Client: Which surface of the target does the binder cover?

Consultant: A patch of loops with neighbouring strands and a short helix, mixing prolines, aromatic rings and charged side chains. It belongs to dTDP-4-dehydrorhamnose 3,5-epimerase from Alphaproteobacteria. All structures and outcomes here are model predictions, plausible but unconfirmed by measurement.

Client: The target sequence is: MQVLNTDIPGVRIVDPGRHMDDRGWLSEVWSQQTLADAGLDVTFTQDNLTFSPMPGVVRALHYQIPPEVQGKLITCLTGAIYDVALDIRVGSPTYGQHFALELRADHPRQLWVPPGLAHGYCSIKPDSMVLYKLTAPYDTHGAFGVLWNDPALEIDWPVSGDHAIVNGRDSAWPHLAELDSPFRWEE

The starting design, a 68-residue minibinder, is: GMSSADRELLEKLVEELKASKTLEERQKIILKIYNIFINKGVMKEIAEIMREVYKELDKNGGKDYDDQ

Folding the sequences together gives this model.
């Protein structure tokens, strides 16, 4: 297993690898001890699956405030997604910047999104299934977001605005400039 | 620790929260609470109190579930 830093502090690429033979492959998609030994000592308490039958489905950009603050390990199980982490930690050297990564079923890479970032994705292929390993459960009261297509974010989403499939909640999040983020950068 | 004045303010906001009628109204008050107290070094105490408040609100809540 390899864990790589990104240009956004705490956002990491996790590559568990694949053990190949004539039947196919095995990948250790999560091992608490292996991940801890690689510098990600986290406890997951809930797993979610999403299924996006169409390309251009947008589920973004989400965060939860205390008490149920979420770190997320994101794995694409079928299809492919454009996965995005946005830094909303006030005082961060990368505040308002994002990291984006294509996650595909044919590659074992995962994205770790620490607490204090907003997360979302756009499906690239039909029938995209995504596993979320979460450090806290869903909290209706603390569920917030940032508008996915806010021009100030400069996110190169792989869907034109006319073809994005987005629900009412995700279409109504504030822009970054209006965001009252409860997260603070700690050196 | 939380001062008695801060505790009184939190209790008042929590009563306002419990009286709110929509999720949108509740979330605005919740965000206000966190923003008032974020720089006072009491966020662990606030989170513990709010966890219990949410349990009470959920006794009367519907199935309001969405992406995370």
């Amino acid at each position: 297993m390899q864990v790589l830093n990104t240009d956004i502090p705490g956002v990491r690429i996790v590559d568990p690898g694949r053990h190949m033979d004539d039947r196919g492959w095995l990948s250790e998609v999560w091992s608490q001890q292996t991940l801890a030994d690689a510098g990600l000592d986290v406890t997951f308490t809930q797993d979610n699956l999403t299924f996006s039958p169409m390309p251009g489905v947008v589920r973004a950009l989400h965060y939860q405030i205390p008490p149920e603050v979420q770190g997320k390990l994101i794995t694409c199980l079928t299809g492919a997604i454009y996965d995005v982490a946005l830094d909303i930690r006030v005082g961060s050297p990368t505040y308002g910047q994002h990291f984006a990564l294509e996650l595909r079923a044919d590659h074992p890479r995962q994205l770790w999104v620490p607490p204090g970032l907003a997360h979302g994705y756009c499906s690239i292929k039909p029938d995209s299934m995504v596993l979320y390993k979460l450090t806290a459960p869903y909290d209706t009261h603390g569920a917030f977001g940032v508008l996915w297509n806010d021009p100030a974010l400069e996110i190169d989403w792989p869907v034109s605005g006319d073809h994005a499939i987005v629900n009412g909640r995700d279409s109504a999040w504030p822009h970054l400039a209006e965001l009252d983020s409860p997260f603070r950068w700690e050196e | 620790g939380m001062s008695s004045a801060d505790r009184e303010l939190l209790e008042k906001l929590v009563e306002e929260l419990k009286a709110s009628k929509t999720l949108e109204e509740r979330q605005k008050i919740i965000l206000k609470i966190y923003n008032i107290f974020i720089n006072k070094g009491v966020m662990k105490e606030i989170a513990e109190i709010m966890r219990e408040v949410y349990k009470e609100l959920d006794k009367n809540g519907g199935k309001d579930y969405d992406d995370q």

State whether E25A, Y54K and Y65D together are favourable or unfavourable for binding.

Consultant: Unfavourable, by prediction. The changes fall in the binder's helix 2, helix 3 and tail. Neither this mutant nor the start docks reliably, so contacts cannot explain the drop. The start remains the current lead.

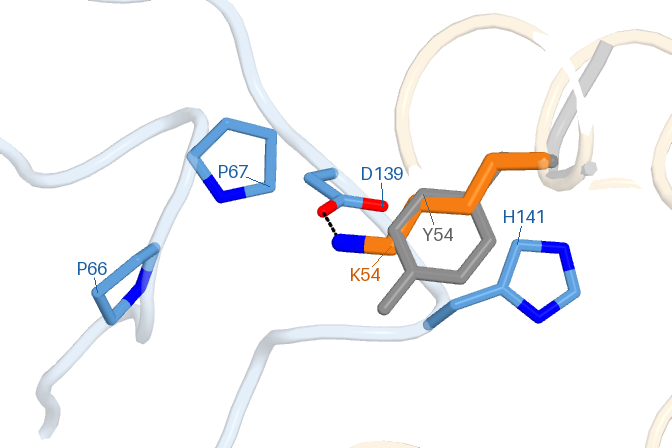
Y54K near target P66, P67, D139 and H141, with the old side chain gray, the new one orange and target residues blue. The close-ups each come from a single predicted structure, whose polar contacts are dashed; the text follows the consensus of the predictions, so the two can differ.

Client: N35D, D58S and D66H: good idea or bad idea?

Consultant: Bad idea; predicted binding drops. These rearrange charge in the same segments, but the binder still has no definite placement to interpret.

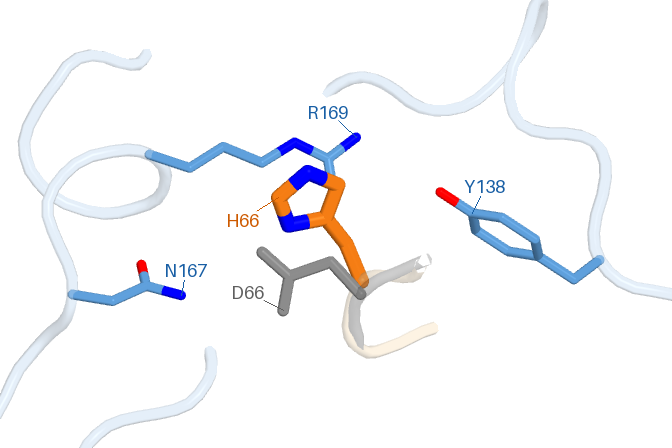
D66H near target Y138, N167 and R169.

Client: Is binding impaired by Q27K, Y34W and D66E?

Consultant: No, it's predicted to stay about the same. Helix 2 gains a positive charge and a larger ring, and a tail acid lengthens. Docking stays uncertain, and none is kept.

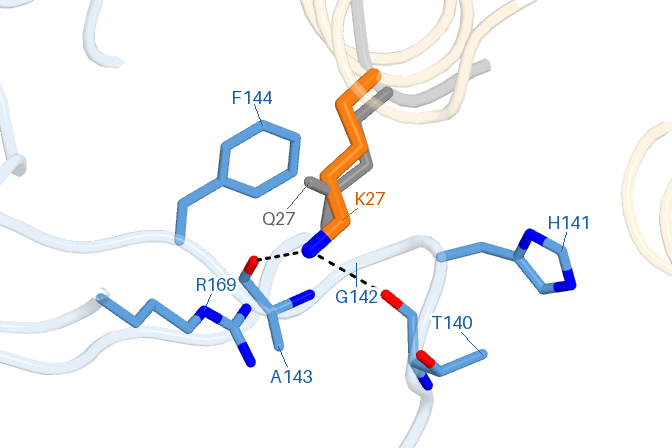
Q27K near target T140, H141, A143 and F144.

Client: Are I30F, A47K and R51N likely to strengthen binding?

Consultant: No, they probably weaken it. Helix 2 gains a ring and a positive charge moves along helix 3, again without a trustworthy complex to explain the result.

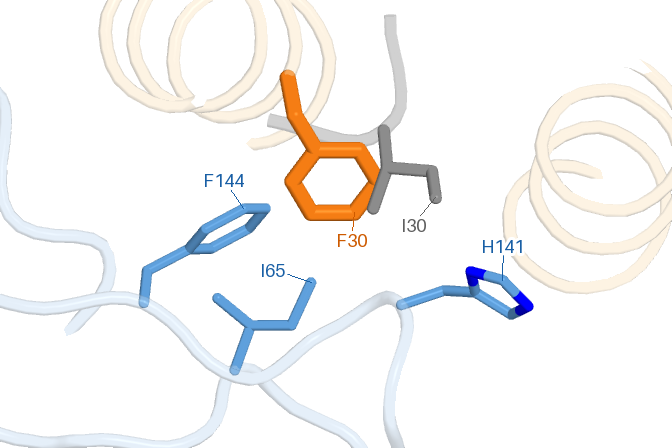
I30F near target I65, H141 and F144.

Client: Is A47N favourable or unfavourable?

Consultant: Strongly favourable in the model. The binder now takes a well-defined position, with N47 on helix 3 resting against target P67. A compact amide may reach that proline better than alanine's methyl group, though this contact hardly explains so large a gain. This mutant becomes the current lead.

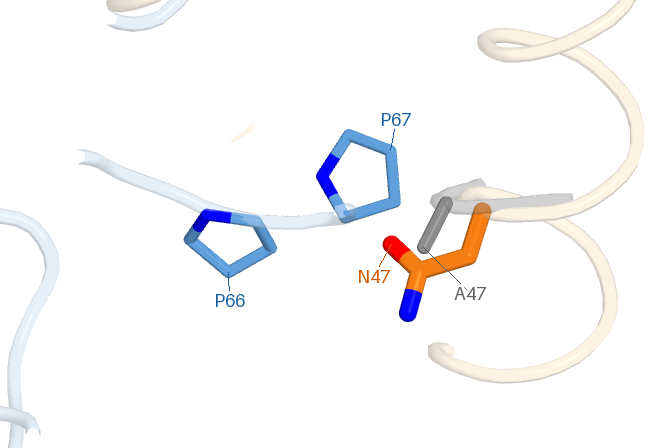
A47N near target P66 and P67.

Client: Q27K with Y54K: good idea or bad?

Consultant: Bad idea; computed affinity falls. Binder Q27 hydrogen-bonds to the backbone of target T140 and A143 and touches F144. K27 keeps the latter two and adds H141, but loses the T140 bond and sits near the positive R169. Binder Y54 contacts target P67, D139 and H141, whereas K54 touches only D139. Binder L23 and R26 newly reach H141, apparently without making up the difference. Either change could be responsible, and neither is kept.

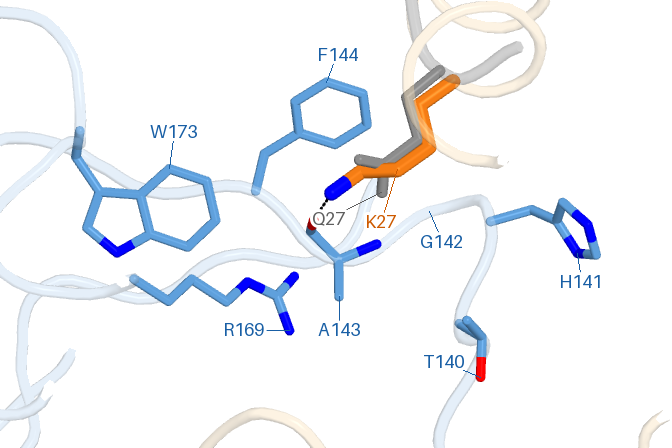
Q27K near target H141, A143, F144 and R169.

Client: Is binding impaired by Q27V and Y54T?

Consultant: Yes, severely, the model suggests, and the binder loses its defined position. Valine's side chain cannot make Q27's hydrogen bonds, and threonine is much shorter than Y54. Both are also branched near the backbone, which may strain their helices.

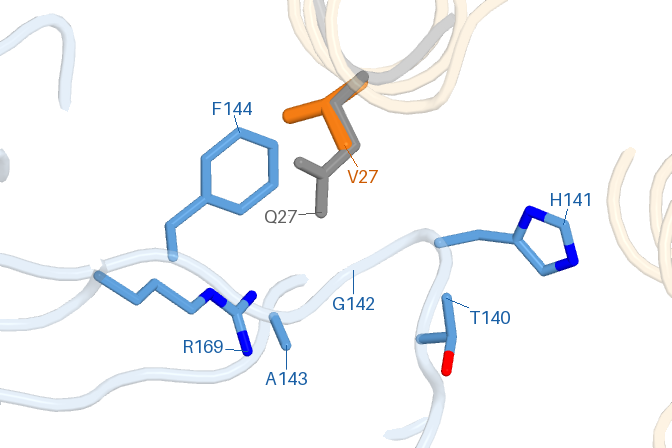
Q27V laid onto the earlier design's pose, near target T140, A143 and F144.

Client: Is N47Q likely to strengthen binding?

Consultant: No, it probably weakens it greatly. Glutamine offers the same amide one carbon further out, yet reliable docking disappears. I infer that the fit against target P67 is sensitive to side-chain length.

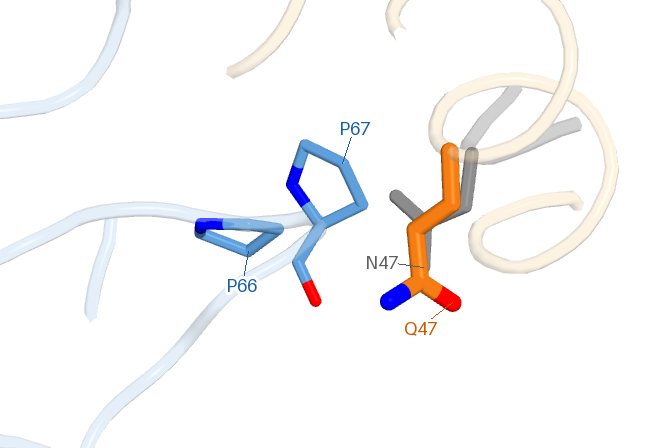
N47Q laid onto the earlier design's pose, near target P66 and P67.

Client: State whether Q27Y, Y34R and D58E are favourable or unfavourable.

Consultant: Very unfavourable, by prediction, with no dependable placement. A bulky ring replaces binder Q27's amide, a charged chain replaces the Y34 ring lying against target P66, and the acid that hydrogen-bonds to target H141 grows longer. Any of these could disturb the fit.

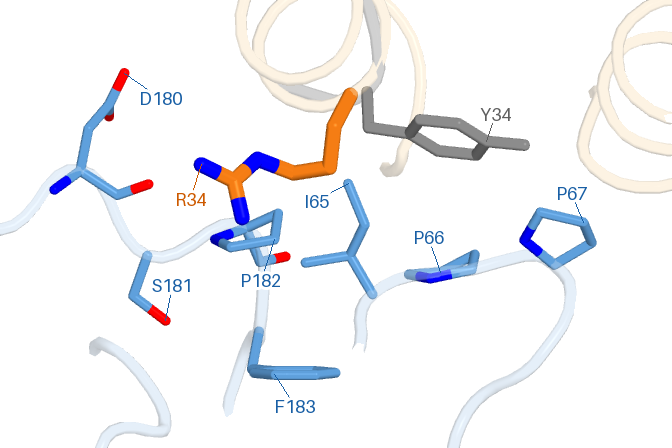
Y34R laid onto the earlier design's pose, near target I65, P66, P67 and P182.

Client: K63E: good idea or bad?

Consultant: Neither, really; predicted binding holds steady. This binder loop position makes no lasting contact with either charge, which probably explains the tolerance. Binder Q68 newly touches target Y138, to no clear benefit. The current lead still carries only A47N.

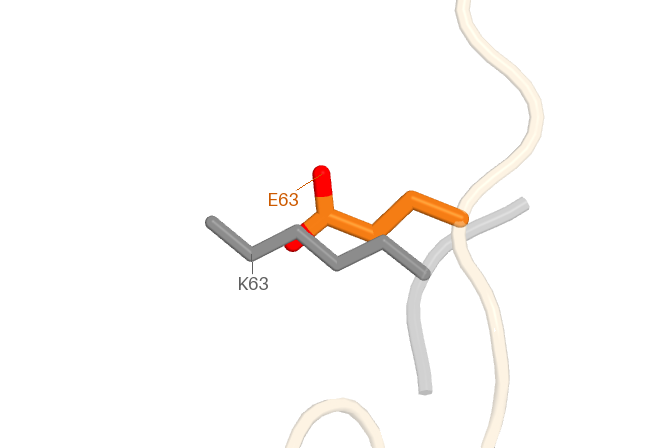
K63E, with no target residue close enough to be drawn.

Client: Is binding impaired by L31A?

Consultant: Yes, heavily in the model, which can no longer place the binder with confidence. L31 on helix 2 nestles among target I65, F144 and P182. Alanine probably leaves that hydrophobic patch unfilled, and as the only change it marks L31 as a likely anchor.

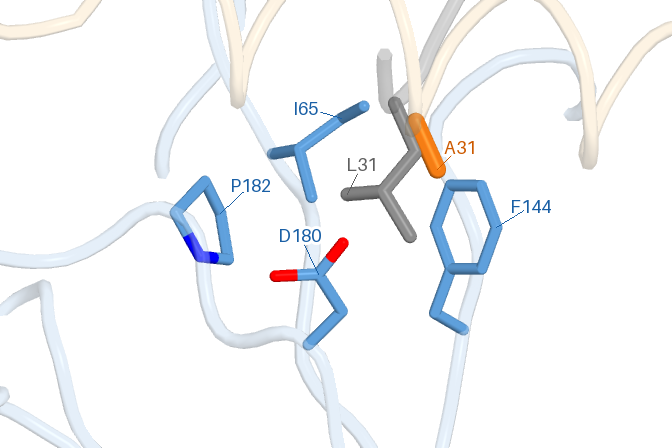
L31A near target I65, F144 and P182.

Client: Are M43K and N47Q likely to strengthen binding?

Consultant: No, they probably weaken it sharply, and docking becomes uncertain. Binder M43 lies against target P66, where a charge may be unwelcome. But N47Q does similar damage alone, so this says little about M43K.

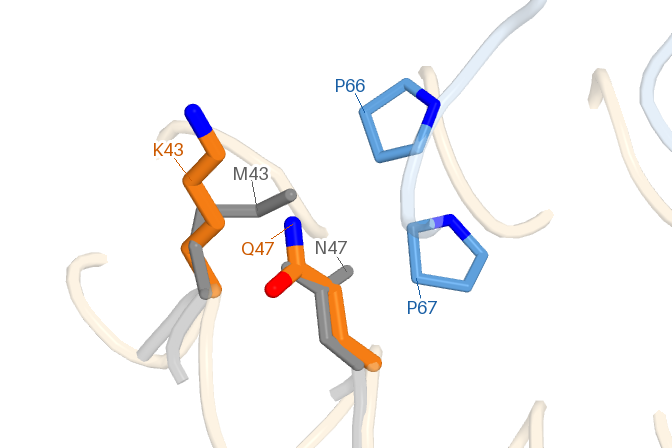
N47Q and M43K near target P66 and P67.

Client: Are L31I and R51M favourable or unfavourable?

Consultant: Predicted to be very unfavourable, leaving no settled complex. Isoleucine keeps L31's greasiness but branches differently, which may suit that patch poorly. Binder R51 touches target P67 and forms a salt bridge with E68, a pairing methionine cannot make. Their effects cannot be separated.

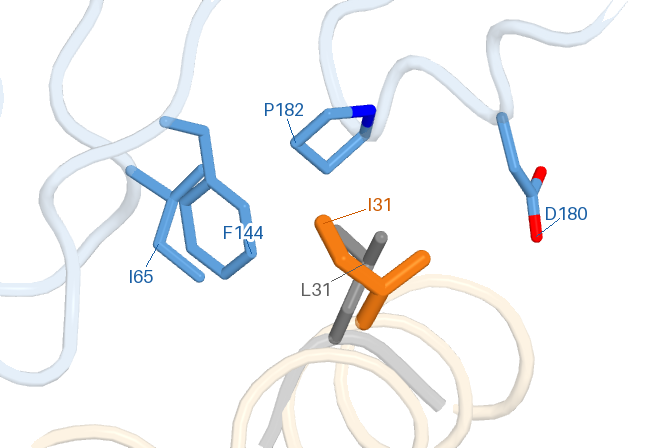
L31I near target I65, F144 and P182.

Client: Q27K, N35L and I38V: good idea or bad?

Consultant: Good idea; predicted affinity rises. Binder K27 again gives up the target T140 bond, keeps A143 and F144, and adds H141, with R169 still nearby. L35 exchanges asparagine's hydrogen bonds to target D180 and R184 for nonpolar contact with D180, while staying against P182. V38 touches target R184 as isoleucine does, and binder L31 loses contact with I65.

Leucine may suit the proline surface and stabilize helix 2, but no change can take sole credit. All three enter the current lead, alongside A47N.

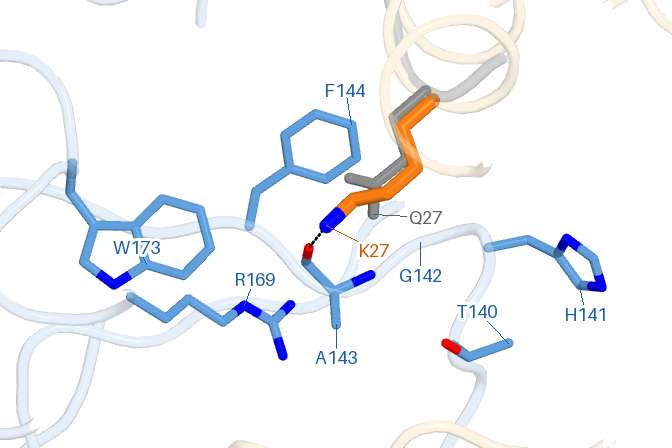
Q27K near target H141, A143, F144 and R169.

Client: Is binding impaired by M43L, N47D and Y65D?

Consultant: Yes, greatly, according to the prediction. Binder L43 loses target P66, and D65 loses the tyrosine's contact with target Y138. D47 still touches P67, but puts a charge against a nonpolar ring. Binder D58 also loses its hydrogen bond to target H141. These losses seem to outweigh binder L23 reaching T140 and H141 and L31 regaining I65. None is kept.

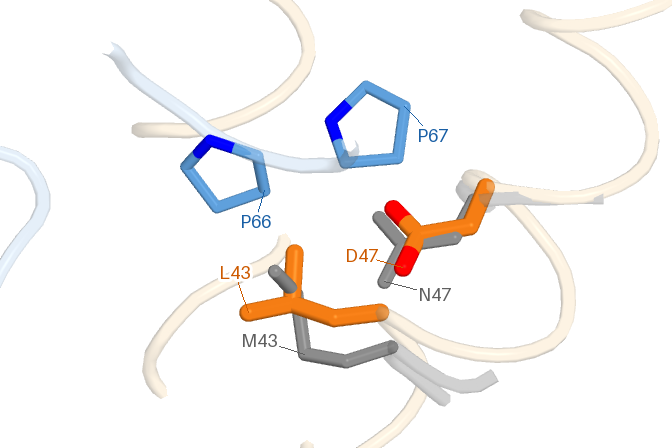
N47D and M43L near target P66 and P67.

Client: Are N39D and Y54K likely to strengthen binding?

Consultant: Yes, likely. Binder N39, in the loop after helix 2, only grazes target R184, whereas D39 settles against it in a salt bridge. K54 gives up the tyrosine's contact with target H141 but keeps P67 and D139, adding a salt bridge to D139 and a hydrogen bond to the P66 backbone. Binder L23 reaches target T140 and H141, and R26 reaches H141.

Matched charges plausibly explain the gain. However, Y54K also appears in mutants that fare worse, so its value may depend on its company. Both changes are kept.

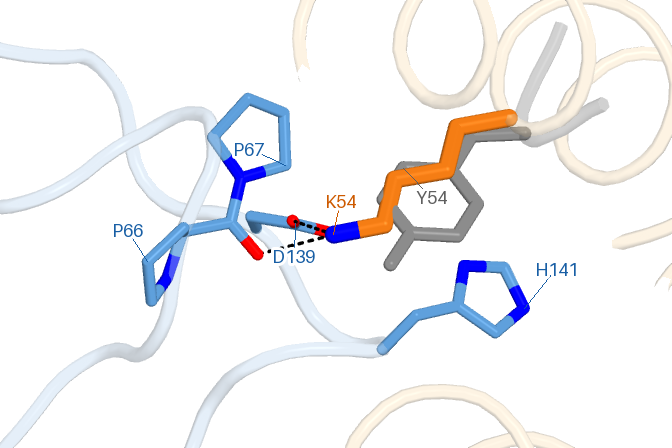
Y54K near target P66, P67, D139 and H141.

Client: Which design comes out best overall?

Consultant: That last mutant, carrying Q27K, N35L, I38V, N39D, A47N and Y54K. It is predicted to bind far better than the start, with a confidently modelled interface.

Its sequence is: GMSSADRELLEKLVEELKASKTLEERKKIILKIYLIFVDKGVMKEINEIMREVKKELDKNGGKDYDDQ

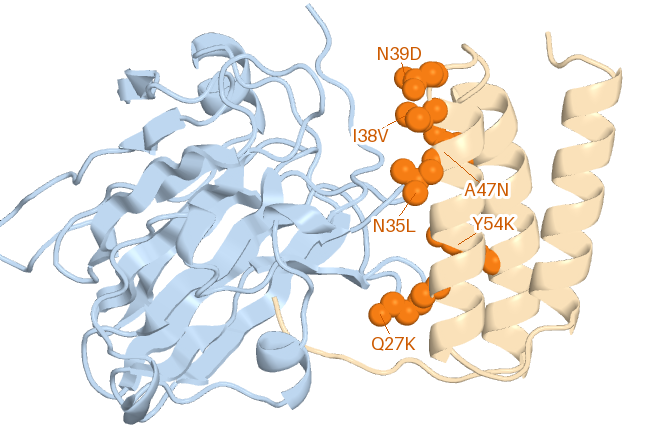
The whole final complex, with the target pale blue, the binder pale orange and side chains that differ from the start as orange spheres.

Client: So what does this target want from a binder?

Consultant: The predictions favour leucine at binder position 31, filling the patch formed by target I65, F144 and P182, and a compact, neutral asparagine at 47 against target P67. Single changes support both. With less certainty, they favour binder Y34 and M43 over target P66, L35 against P182, and a long hydrogen-bond donor at 27 for the A143 backbone.

Around these, they favour complementary charges: binder D39 with target R184, R51 with E68, and K54 with D139. Binder D58 hydrogen-bonds to target H141. In the binder's tail, Y65 meets target Y138, D64 and D66 pair with R169, and D67 pairs with R59, though none is tested alone.

The predictions argue most clearly against shrinking L31 to alanine or lengthening N47 to glutamine. Combined changes also caution against valine or tyrosine at 27, a charge at 47, and removing the binder's rings at 34 and 65.